# Design review: an antibody Fv against a Nocardia MarR regulator

The target is a MarR family winged helix-turn-helix transcriptional regulator from Nocardia.

Target sequence: MPLTETQVKVLAALAGLLPTEALTVQQLSSRTGFAASTVRAILGSHSYDGFASGSRRRPVVWRITARGRSLLCAPGYRDFLPYQVTTTNGAKR

Starting Fv, numbered sequentially along each chain: VH: QVQLVQSGAEVKKPGSSVKVSCKASGGTVRFLQVHWVRQAPGQGLEYLGYIATIFGNANYNEKFKGRVTITADKSTSTAYMELSSLRSEDTAVYYCARMDLEEYYYYTDYWGQGTMVTVSS VL: DVVMTQSPLSLPVTLGQPASISCRSSQSLLDDNGFYDLYWFQQRPGQSPRRLIYKVSNRASGVPDRFSGSGSGTDFTLKISRVEAEDVGVYYCMQIINSLHTFGQGTKLEIK

Backbone model:
Amino acid sequence: MPLTETQVKVLAALAGLLPTEALTVQQLSSRTGFAASTVRAILGSHSYDGFASGSRRRPVVWRITARGRSLLCAPGYRDFLPYQVTTTNGAKR
Amino acid sequence: QVQLVQSGAEVKKPGSSVKVSCKASGGTVRFLQVHWVRQAPGQGLEYLGYIATIFGNANYNEKFKGRVTITADKSTSTAYMELSSLRSEDTAVYYCARMDLEEYYYYTDYWGQGTMVTVSS
Amino acid sequence: DVVMTQSPLSLPVTLGQPASISCRSSQSLLDDNGFYDLYWFQQRPGQSPRRLIYKVSNRASGVPDRFSGSGSGTDFTLKISRVEAEDVGVYYCMQIINSLHTFGQGTKLEIK
Repeated sequence: MPLTETQVKVLAALAGLLPTEALTVQQLSSRTGFAASTVRAILGSHSYDGFASGSRRRPVVWRITARGRSLLCAPGYRDFLPYQVTTTNGAKR
Repeated sequence: QVQLVQSGAEVKKPGSSVKVSCKASGGTVRFLQVHWVRQAPGQGLEYLGYIATIFGNANYNEKFKGRVTITADKSTSTAYMELSSLRSEDTAVYYCARMDLEEYYYYTDYWGQGTMVTVSS
Repeated sequence: DVVMTQSPLSLPVTLGQPASISCRSSQSLLDDNGFYDLYWFQQRPGQSPRRLIYKVSNRASGVPDRFSGSGSGTDFTLKISRVEAEDVGVYYCMQIINSLHTFGQGTKLEIK
């Protein structure tokens, strides 16, 4: 089954993180504007499919996997990639 | 230095609408959320809602749902708050704020200077 | 719907003395991650608000260490160990549960 728009957007929000960033459900909810319950359900689905990974220790923080990044490069999903990550002075992340 | 500059004061008649702008300038800080808060004269702060700019999703205080619309234009780094069906009780200073609700990336909040909206006959 | 109740609403304090402001919520502010998204804001006369404390006890950038926050469950406290003239203003707590932002009524701190 292809991903829904909301499923792609949550994954794309993870893809837009700086390399050192990982987000909780609440942080992703705030970042995306989707309800926390929706984000939690989608992350569970993405974890099952190997597109995202939650940390083993609390607080649970989420990152995109290499498999998830590859999925987002496909035609049809690429259009949901987020706006540019804001750079700090002198370096991109 | 990041600055949030709001549009100027407005005098409105009851039943009309007002649209307040809030432009970010002067920095490279990520512009992830824009919050709107108002303060009637001599009163406390009242939350209106926010927009998560990544996908343009807005969330509103239920009290104002149906009357408030929050939007953003990423190309101009400007957010907007529109309040319709104005009443005298809507007379207030309206603030925009970029607040990092989650501490992970940002500890500094930025506020606009405020926009006085006066609703009178 | 979460109601935030501050006490006292008016707080006259002698310069150099401590001050304490209470904020109580109508329900637990514990989120799914085990954190409390409880904030404190300061609004000096004629100015925009600014954040003082995020997530109960963490001082925002540029906030002096005489400000501290504590609490859990439904009861939270902002303390100023030694009040200075620049601390005059109104203090608000704010909670965020499921993106439902709610301010307390405010506490006006004055020098007596």

All structures here are modelled, and every binding effect is predicted from them rather than measured.

## 1. VH F31Y

This edit adds a hydroxyl to VH F31, a CDR-H1 residue with no consistent target contact. F31Y is likely a setback, so the starting Fv remains the parent sequence. The variant cannot be placed reliably on the target, and the contacts do not explain why.

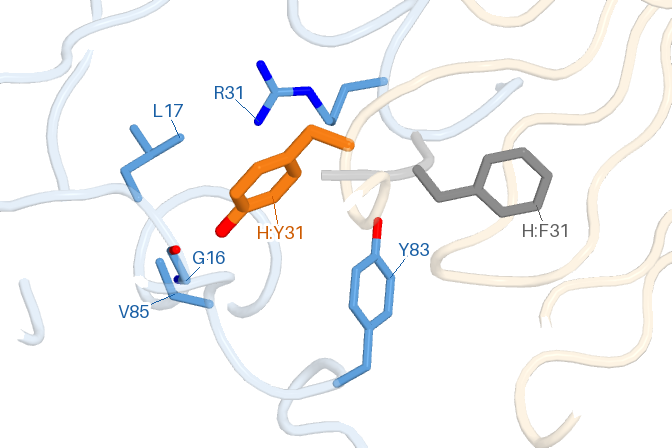
VH F31Y near target L17, R31 and Y83, with the old side chain gray, the new one orange and target residues blue. In every panel, a dashed line is a polar contact in that particular model; a bond that most other predictions lack is treated as absent in the text.

## 2. VH E102L

VH E102 in CDR-H3 rests against target Q27. Carrying E102L, the binder forms a predicted interaction that roughly matches that of the parent sequence, and the edit is not kept. Leucine only grazes Q27, and the result suggests that the glutamate's charge adds little here.

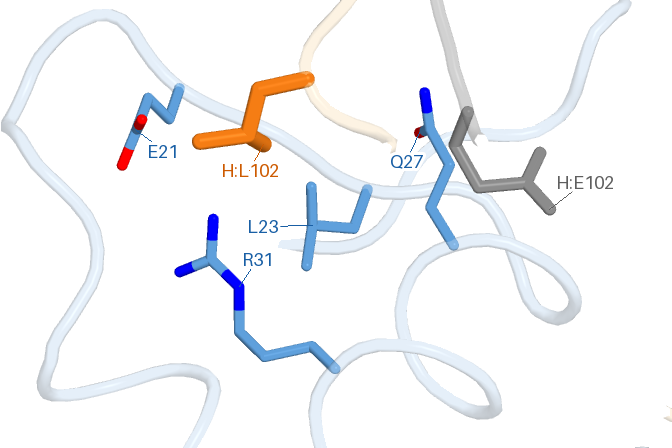
VH E102L with target E21, L23, Q27 and R31.

## 3. VH Q33G + E102N

VH Q33 in CDR-H1 lies against target S30 and hydrogen-bonds to its backbone, while VH E102 meets target Q27. In silico, this variant's affinity falls far below that of the parent sequence, which stays in place. No dependable binding mode emerges, and this design alone cannot separate the two edits.

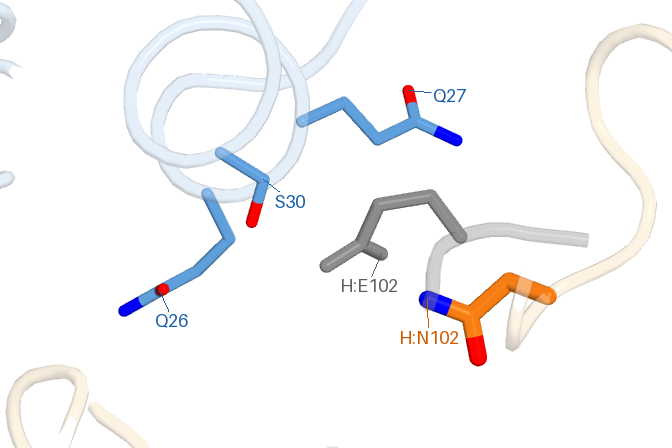
VH E102N with target Q26, Q27 and S30.

## 4. VH L101D

VH L101 in CDR-H3 makes only glancing contact with target S30. L101D is likely an improvement, and it enters the parent sequence. The aspartate forms a salt bridge with target R31, while VH Q33 loses its hydrogen bond to the S30 backbone. Trading an underused hydrophobic side chain for a complementary charge appears to outweigh that loss.

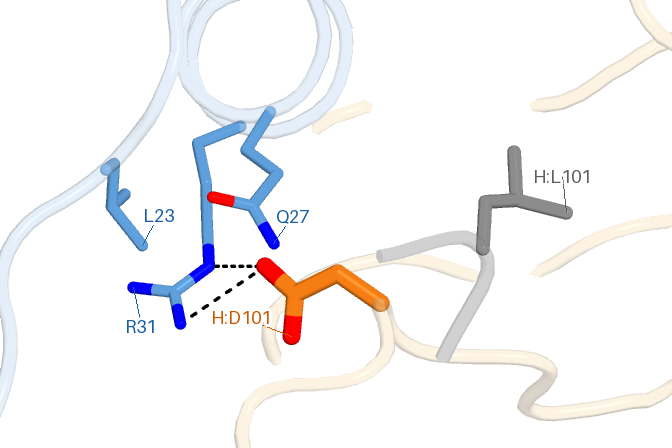
VH L101D with target L23, Q27 and R31.

## 5. VH R30Y

VH R30 in CDR-H1 contacts target L18 and forms a salt bridge with target E21, though it sits near the like charge of target R31. With R30Y, the modelled interaction is far weaker than that of the parent sequence, so arginine stays. The variant has no reliable pose. Tyrosine cannot form the salt bridge, which probably matters more than relieving the repulsion.

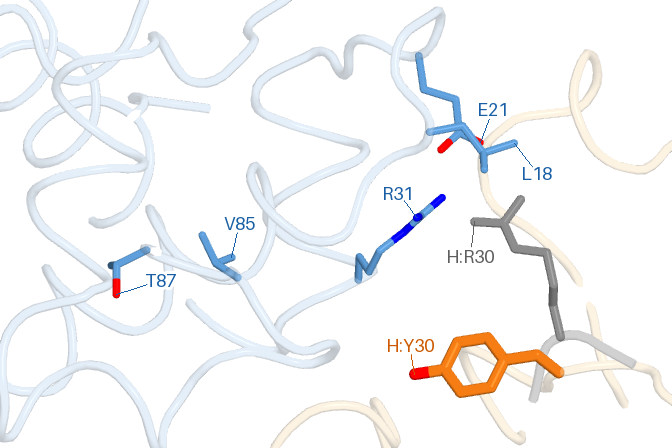
VH R30Y with target L18, E21 and R31.

## 6. VH Q33G + Y104I

VH Q33 still leans on target S30, and VH Y104 in CDR-H3 just brushes target E21. Computed affinity drops sharply relative to the parent sequence, and neither edit is kept. The complex is too uncertain to read contacts from. Q33G is shared with design 3, which casts suspicion on it without isolating it.

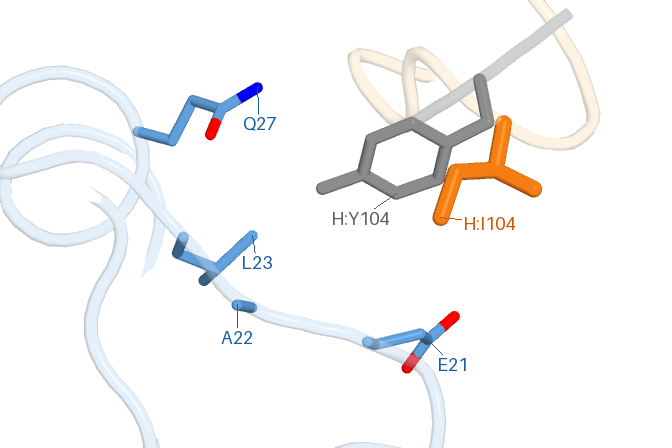
VH Y104I with target E21, A22, L23 and Q27.

## 7. VH T28R + F55L

VH T28 in CDR-H1 has no regular partner on the target, whereas VH F55 in CDR-H2 sits against target K9 and T32. T28R + F55L is likely a major setback and is set aside. No trustworthy pose results. Leucine may cover the lysine's aliphatic stem less well than an aromatic ring does, but the added positive charge could also be responsible.

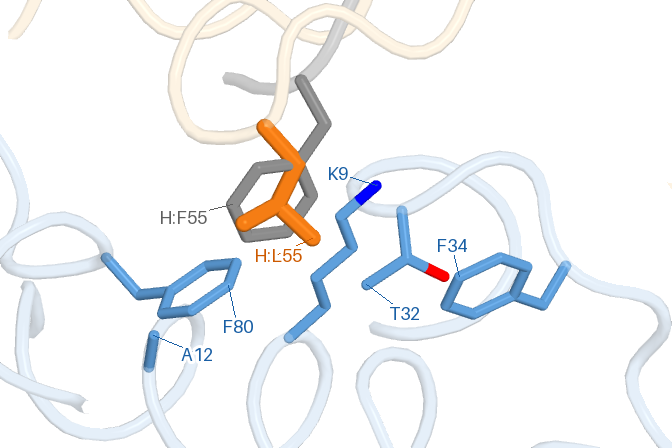
VH F55L with target K9, T32 and F34.

## 8. VH L32D

VH L32 in CDR-H1 lies alongside target R31. Carrying L32D, the binder is expected to hold the target about as well as the parent sequence, which is retained. The aspartate finds no lasting contact, and a salt bridge between VH E103 and target R31 disappears. An acid near this arginine seems to help only when positioned to pair with it.

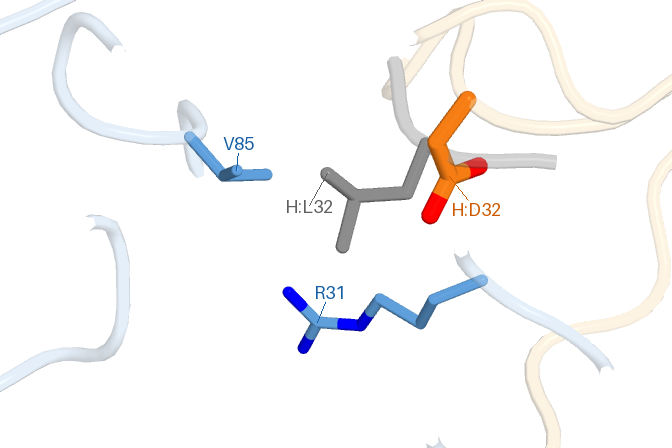
VH L32D with target R31 and V85.

## 9. VH I54E

VH I54 in CDR-H2 nestles against target A13 and P82. In silico, the I54E variant's affinity declines steeply relative to the parent sequence, so isoleucine stays. Glutamate scarcely reaches P82, the binder shifts, and target R31 loses its contact with VH L32 and its salt bridge with VH E103. The likely cause is a charge placed against a nonpolar patch that cannot compensate for its desolvation.

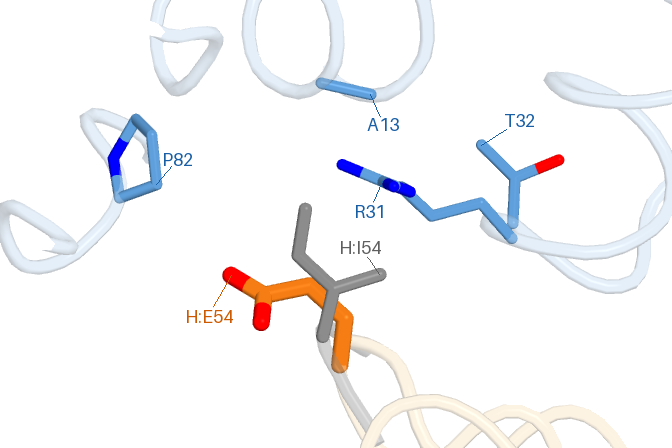
VH I54E with target A13, R31, T32 and P82.

## 10. VH I54F + VL N33S

VH I54 covers target A13 and P82, while VL N33 in CDR-L1 skims target T24, V25, R58, P59 and V60. The pair is likely a large step back and is not carried forward. Modelling gives no convincing placement. Phenylalanine may be too bulky for the patch, though the serine's share of the effect is unknown.

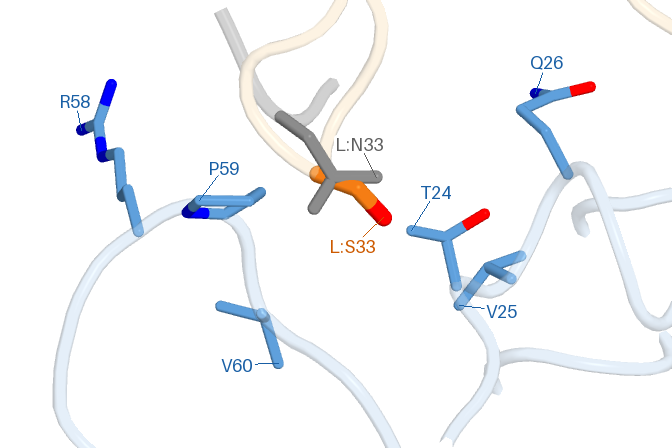
VL N33S with target T24, V25, R58 and P59.

## 11. VH E102Y

In the current parent sequence, VH E102 has only marginal contact with target Q27. Carrying E102Y, the binder forms a stronger predicted interaction, and the edit is kept alongside L101D. Tyrosine hydrogen-bonds to the backbone of target T20 and A22 and lies against target E21 and L23, although the VH E103 salt bridge to target R31 is lost. A broad ring with a polar tip seems to suit this loop, offering hydrogen bonds that the leucine of design 2 cannot.

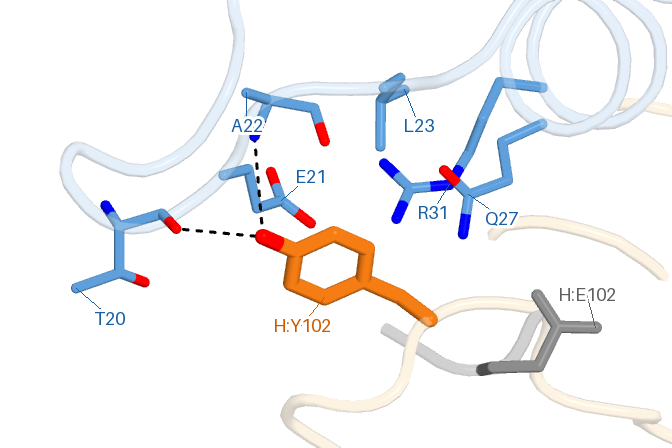
VH E102Y with target T20, E21, A22 and L23.

## 12. VH Y102A + Y105F

VH Y102 engages the target loop from T20 to L23, while its CDR-H3 neighbor Y105 has no persistent contact. Computed affinity ends up far below that of the parent sequence, so both tyrosines stay. A102 keeps only the contact with target E21, and F105 meets target L18 and E21.

The binder also shifts: VH E103 reaches target A22 and T24, VH A52 moves from target T32 to R31, and VH L32 and N57 lose their respective contacts with R31 and T32. Removing the Y102 ring and hydroxyl plausibly drives this, but the edit is not isolated.

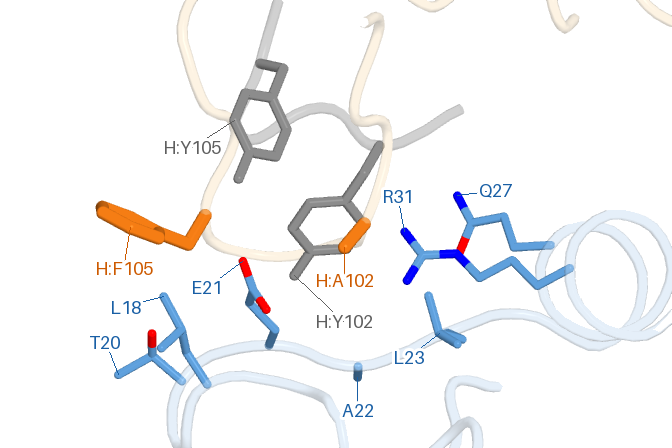
VH Y102A + Y105F with target L18, T20, E21, A22 and L23.

## 13. VH Q33G

Here VH Q33, which rests on target S30, is changed alone. Q33G is likely a severe setback, and glutamine is retained. Glycine makes no stable contact, and VH Y102 loses its hydrogen bond to the target T20 backbone. The glutamine may both fill space and brace the adjacent loops, so its removal could account for much of the loss in designs 3 and 6.

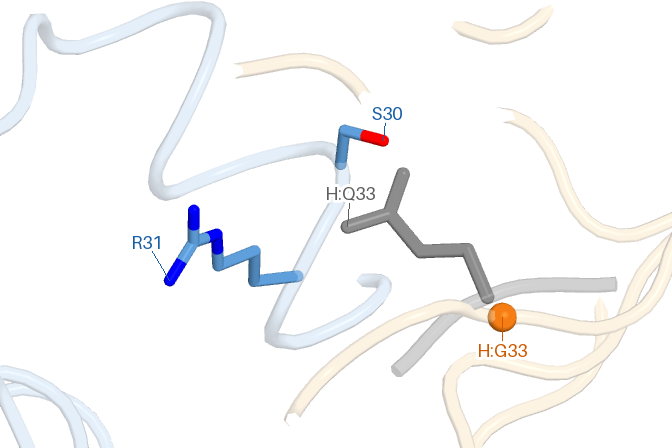
VH Q33G with target S30 and R31.

## 14. VH R30N

VH R30 still touches target L18 and pairs with target E21, close to target R31. With R30N, the modelled interaction is weaker than that of the parent sequence, and the edit is dropped. Asparagine holds no steady contact, VH D101 loses its salt bridge, and VH Y102 loses its hydrogen bonds to the target backbone. Together with R30Y, this suggests that a long, positive side chain here helps seat CDR-H3 as well.

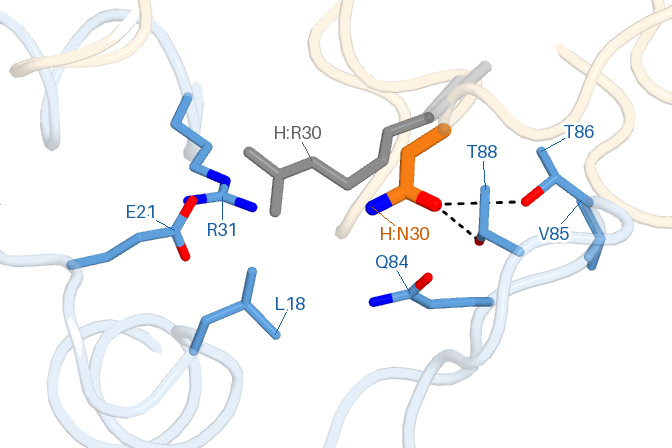
VH R30N with target L18, E21 and R31.

## 15. VH Y102F + VL D32R

VH Y102 hydrogen-bonds to the backbone of target T20 and A22. VL D32 in CDR-L1 lies against target R40, forms a salt bridge with it, and makes a backbone hydrogen bond to target R58. In silico, affinity declines heavily relative to the parent sequence, and neither edit is kept. No credible pose is found. Deleting the tyrosine hydroxyl and setting an arginine opposite R40 are both plausible causes.

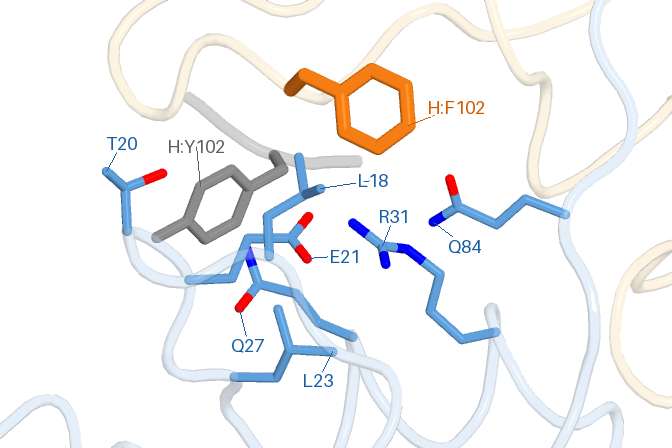
VH Y102F with target T20, E21 and L23.

## 16. VL N33D + S99N

VL N33 now sits against target P59, and VL S99 in CDR-L3 lightly touches target S29. N33D + S99N is likely an improvement, and both edits join the parent sequence.

D33 settles against target T24 and V25, hydrogen-bonding to T24 and to the backbone of V25 and Q26. N99 hydrogen-bonds to target Q26, S29 and S30. Elsewhere, VL D32 gains contact with target V25 and VH F55 leaves target T32. The aspartate probably caps the exposed amides at the start of a target helix, while asparagine reaches polar groups beyond serine's range. Neither edit can be credited alone.

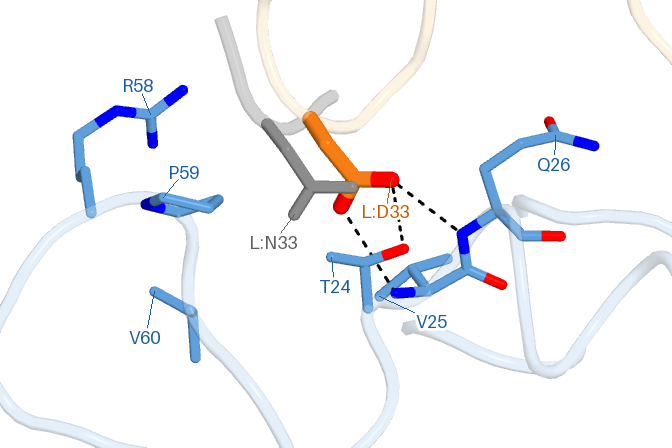
VL N33D with target T24, V25, Q26 and P59.

## 17. VH I54L + VL D37Y

VH I54 contacts target A13 and P82, and VL D37 in CDR-L1 barely reaches target Q26. Carrying both edits, the binder is predicted to interact more weakly than the parent sequence, which stands. L54 keeps the same partners, and Y37 hydrogen-bonds to target T24 and lies against Q26.

VH F55 regains target T32 and VL D32 regains its bond to target R58, but VL D32 and D33 both lose their hold on target V25. The tyrosine may crowd the start of the helix, although a poorer fit by leucine cannot be excluded.

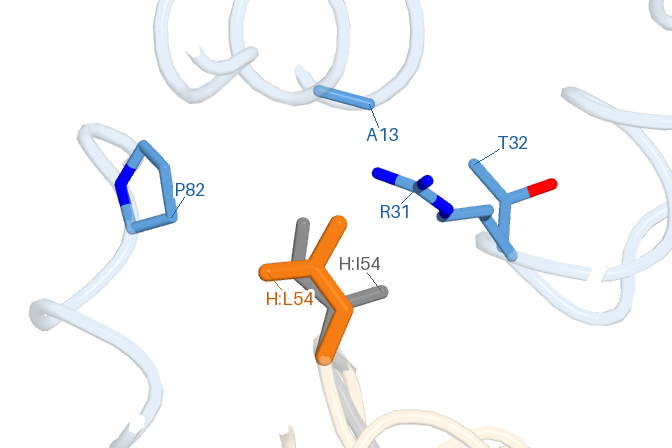
VH I54L with target A13, R31, T32 and P82.

## 18. VL D37S

This edit shortens VL D37, which only grazes target Q26. In silico, the variant's affinity is about on par with the parent sequence, and the edit is not adopted. Serine has no consistent contact, VH Q33 gains a hydrogen bond to target S30, and VL D33 shifts its packing from target V25 to Q26. The aspartate at position 37 appears to contribute little.

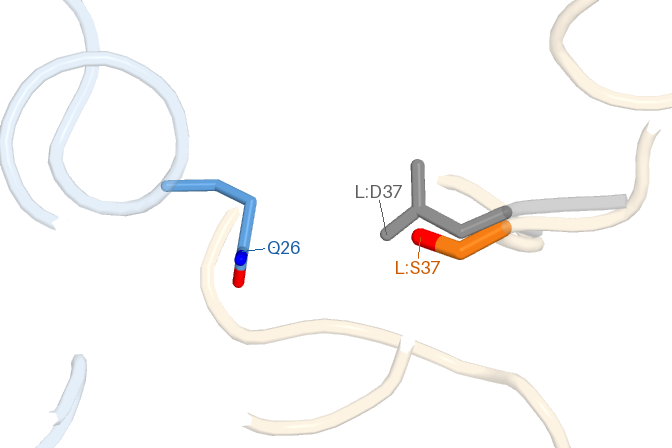
VL D37S with target Q26.

## The best design and what the predictions favor

Design 16 ranks highest, carrying VH L101D + E102Y and VL N33D + S99N. It is predicted to bind far better than the starting Fv, and its interface is modelled with confidence.

Final sequence: VH: QVQLVQSGAEVKKPGSSVKVSCKASGGTVRFLQVHWVRQAPGQGLEYLGYIATIFGNANYNEKFKGRVTITADKSTSTAYMELSSLRSEDTAVYYCARMDDYEYYYYTDYWGQGTMVTVSS VL: DVVMTQSPLSLPVTLGQPASISCRSSQSLLDDDGFYDLYWFQQRPGQSPRRLIYKVSNRASGVPDRFSGSGSGTDFTLKISRVEAEDVGVYYCMQIINNLHTFGQGTKLEIK

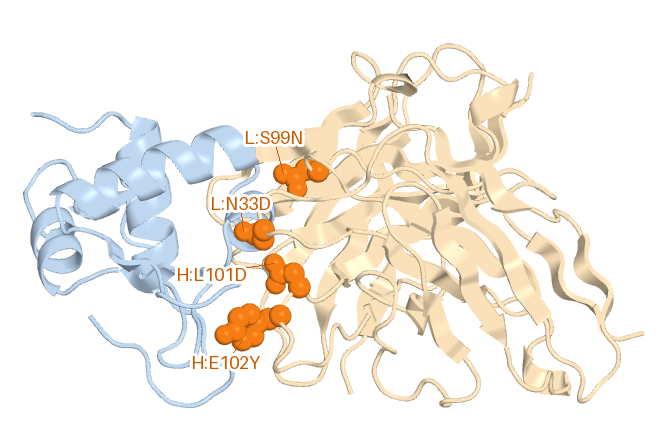
The final complex, with the target pale blue, the binder pale orange and side chains that differ from the start shown as orange spheres.

The predictions favor a binder that meets the target stretch from L18 to G33 with well-placed charges and backbone hydrogen bonds. Single edits support arginine at VH 30 for target E21, aspartate at VH 101 for target R31, tyrosine at VH 102 for the target T20 to L23 loop, and glutamine at VH 33 near target S30. The nonpolar patch at target A13 and P82 favors isoleucine at VH 54.

With evidence only from paired edits, the predictions also favor aspartate at VL 33 for the helix start at target V25, asparagine at VL 99 for target Q26, S29 and S30, an acid at VL 32 for target R40, and an aromatic ring at VH 55 for target K9. VH Y50, A52, N57 and N59 and VL F35 make contacts too, but remain untested.

The edits to avoid are an acid at VH 54, glycine at VH 33, tyrosine at VH 31 and loss of the arginine at VH 30. Trimming VH Y102, reversing the charge at VL 32 and adding bulk at VH 54 or VL 37 are also suspect. Aspartate at VH 32 and serine at VL 37 are tolerated, with no predicted gain.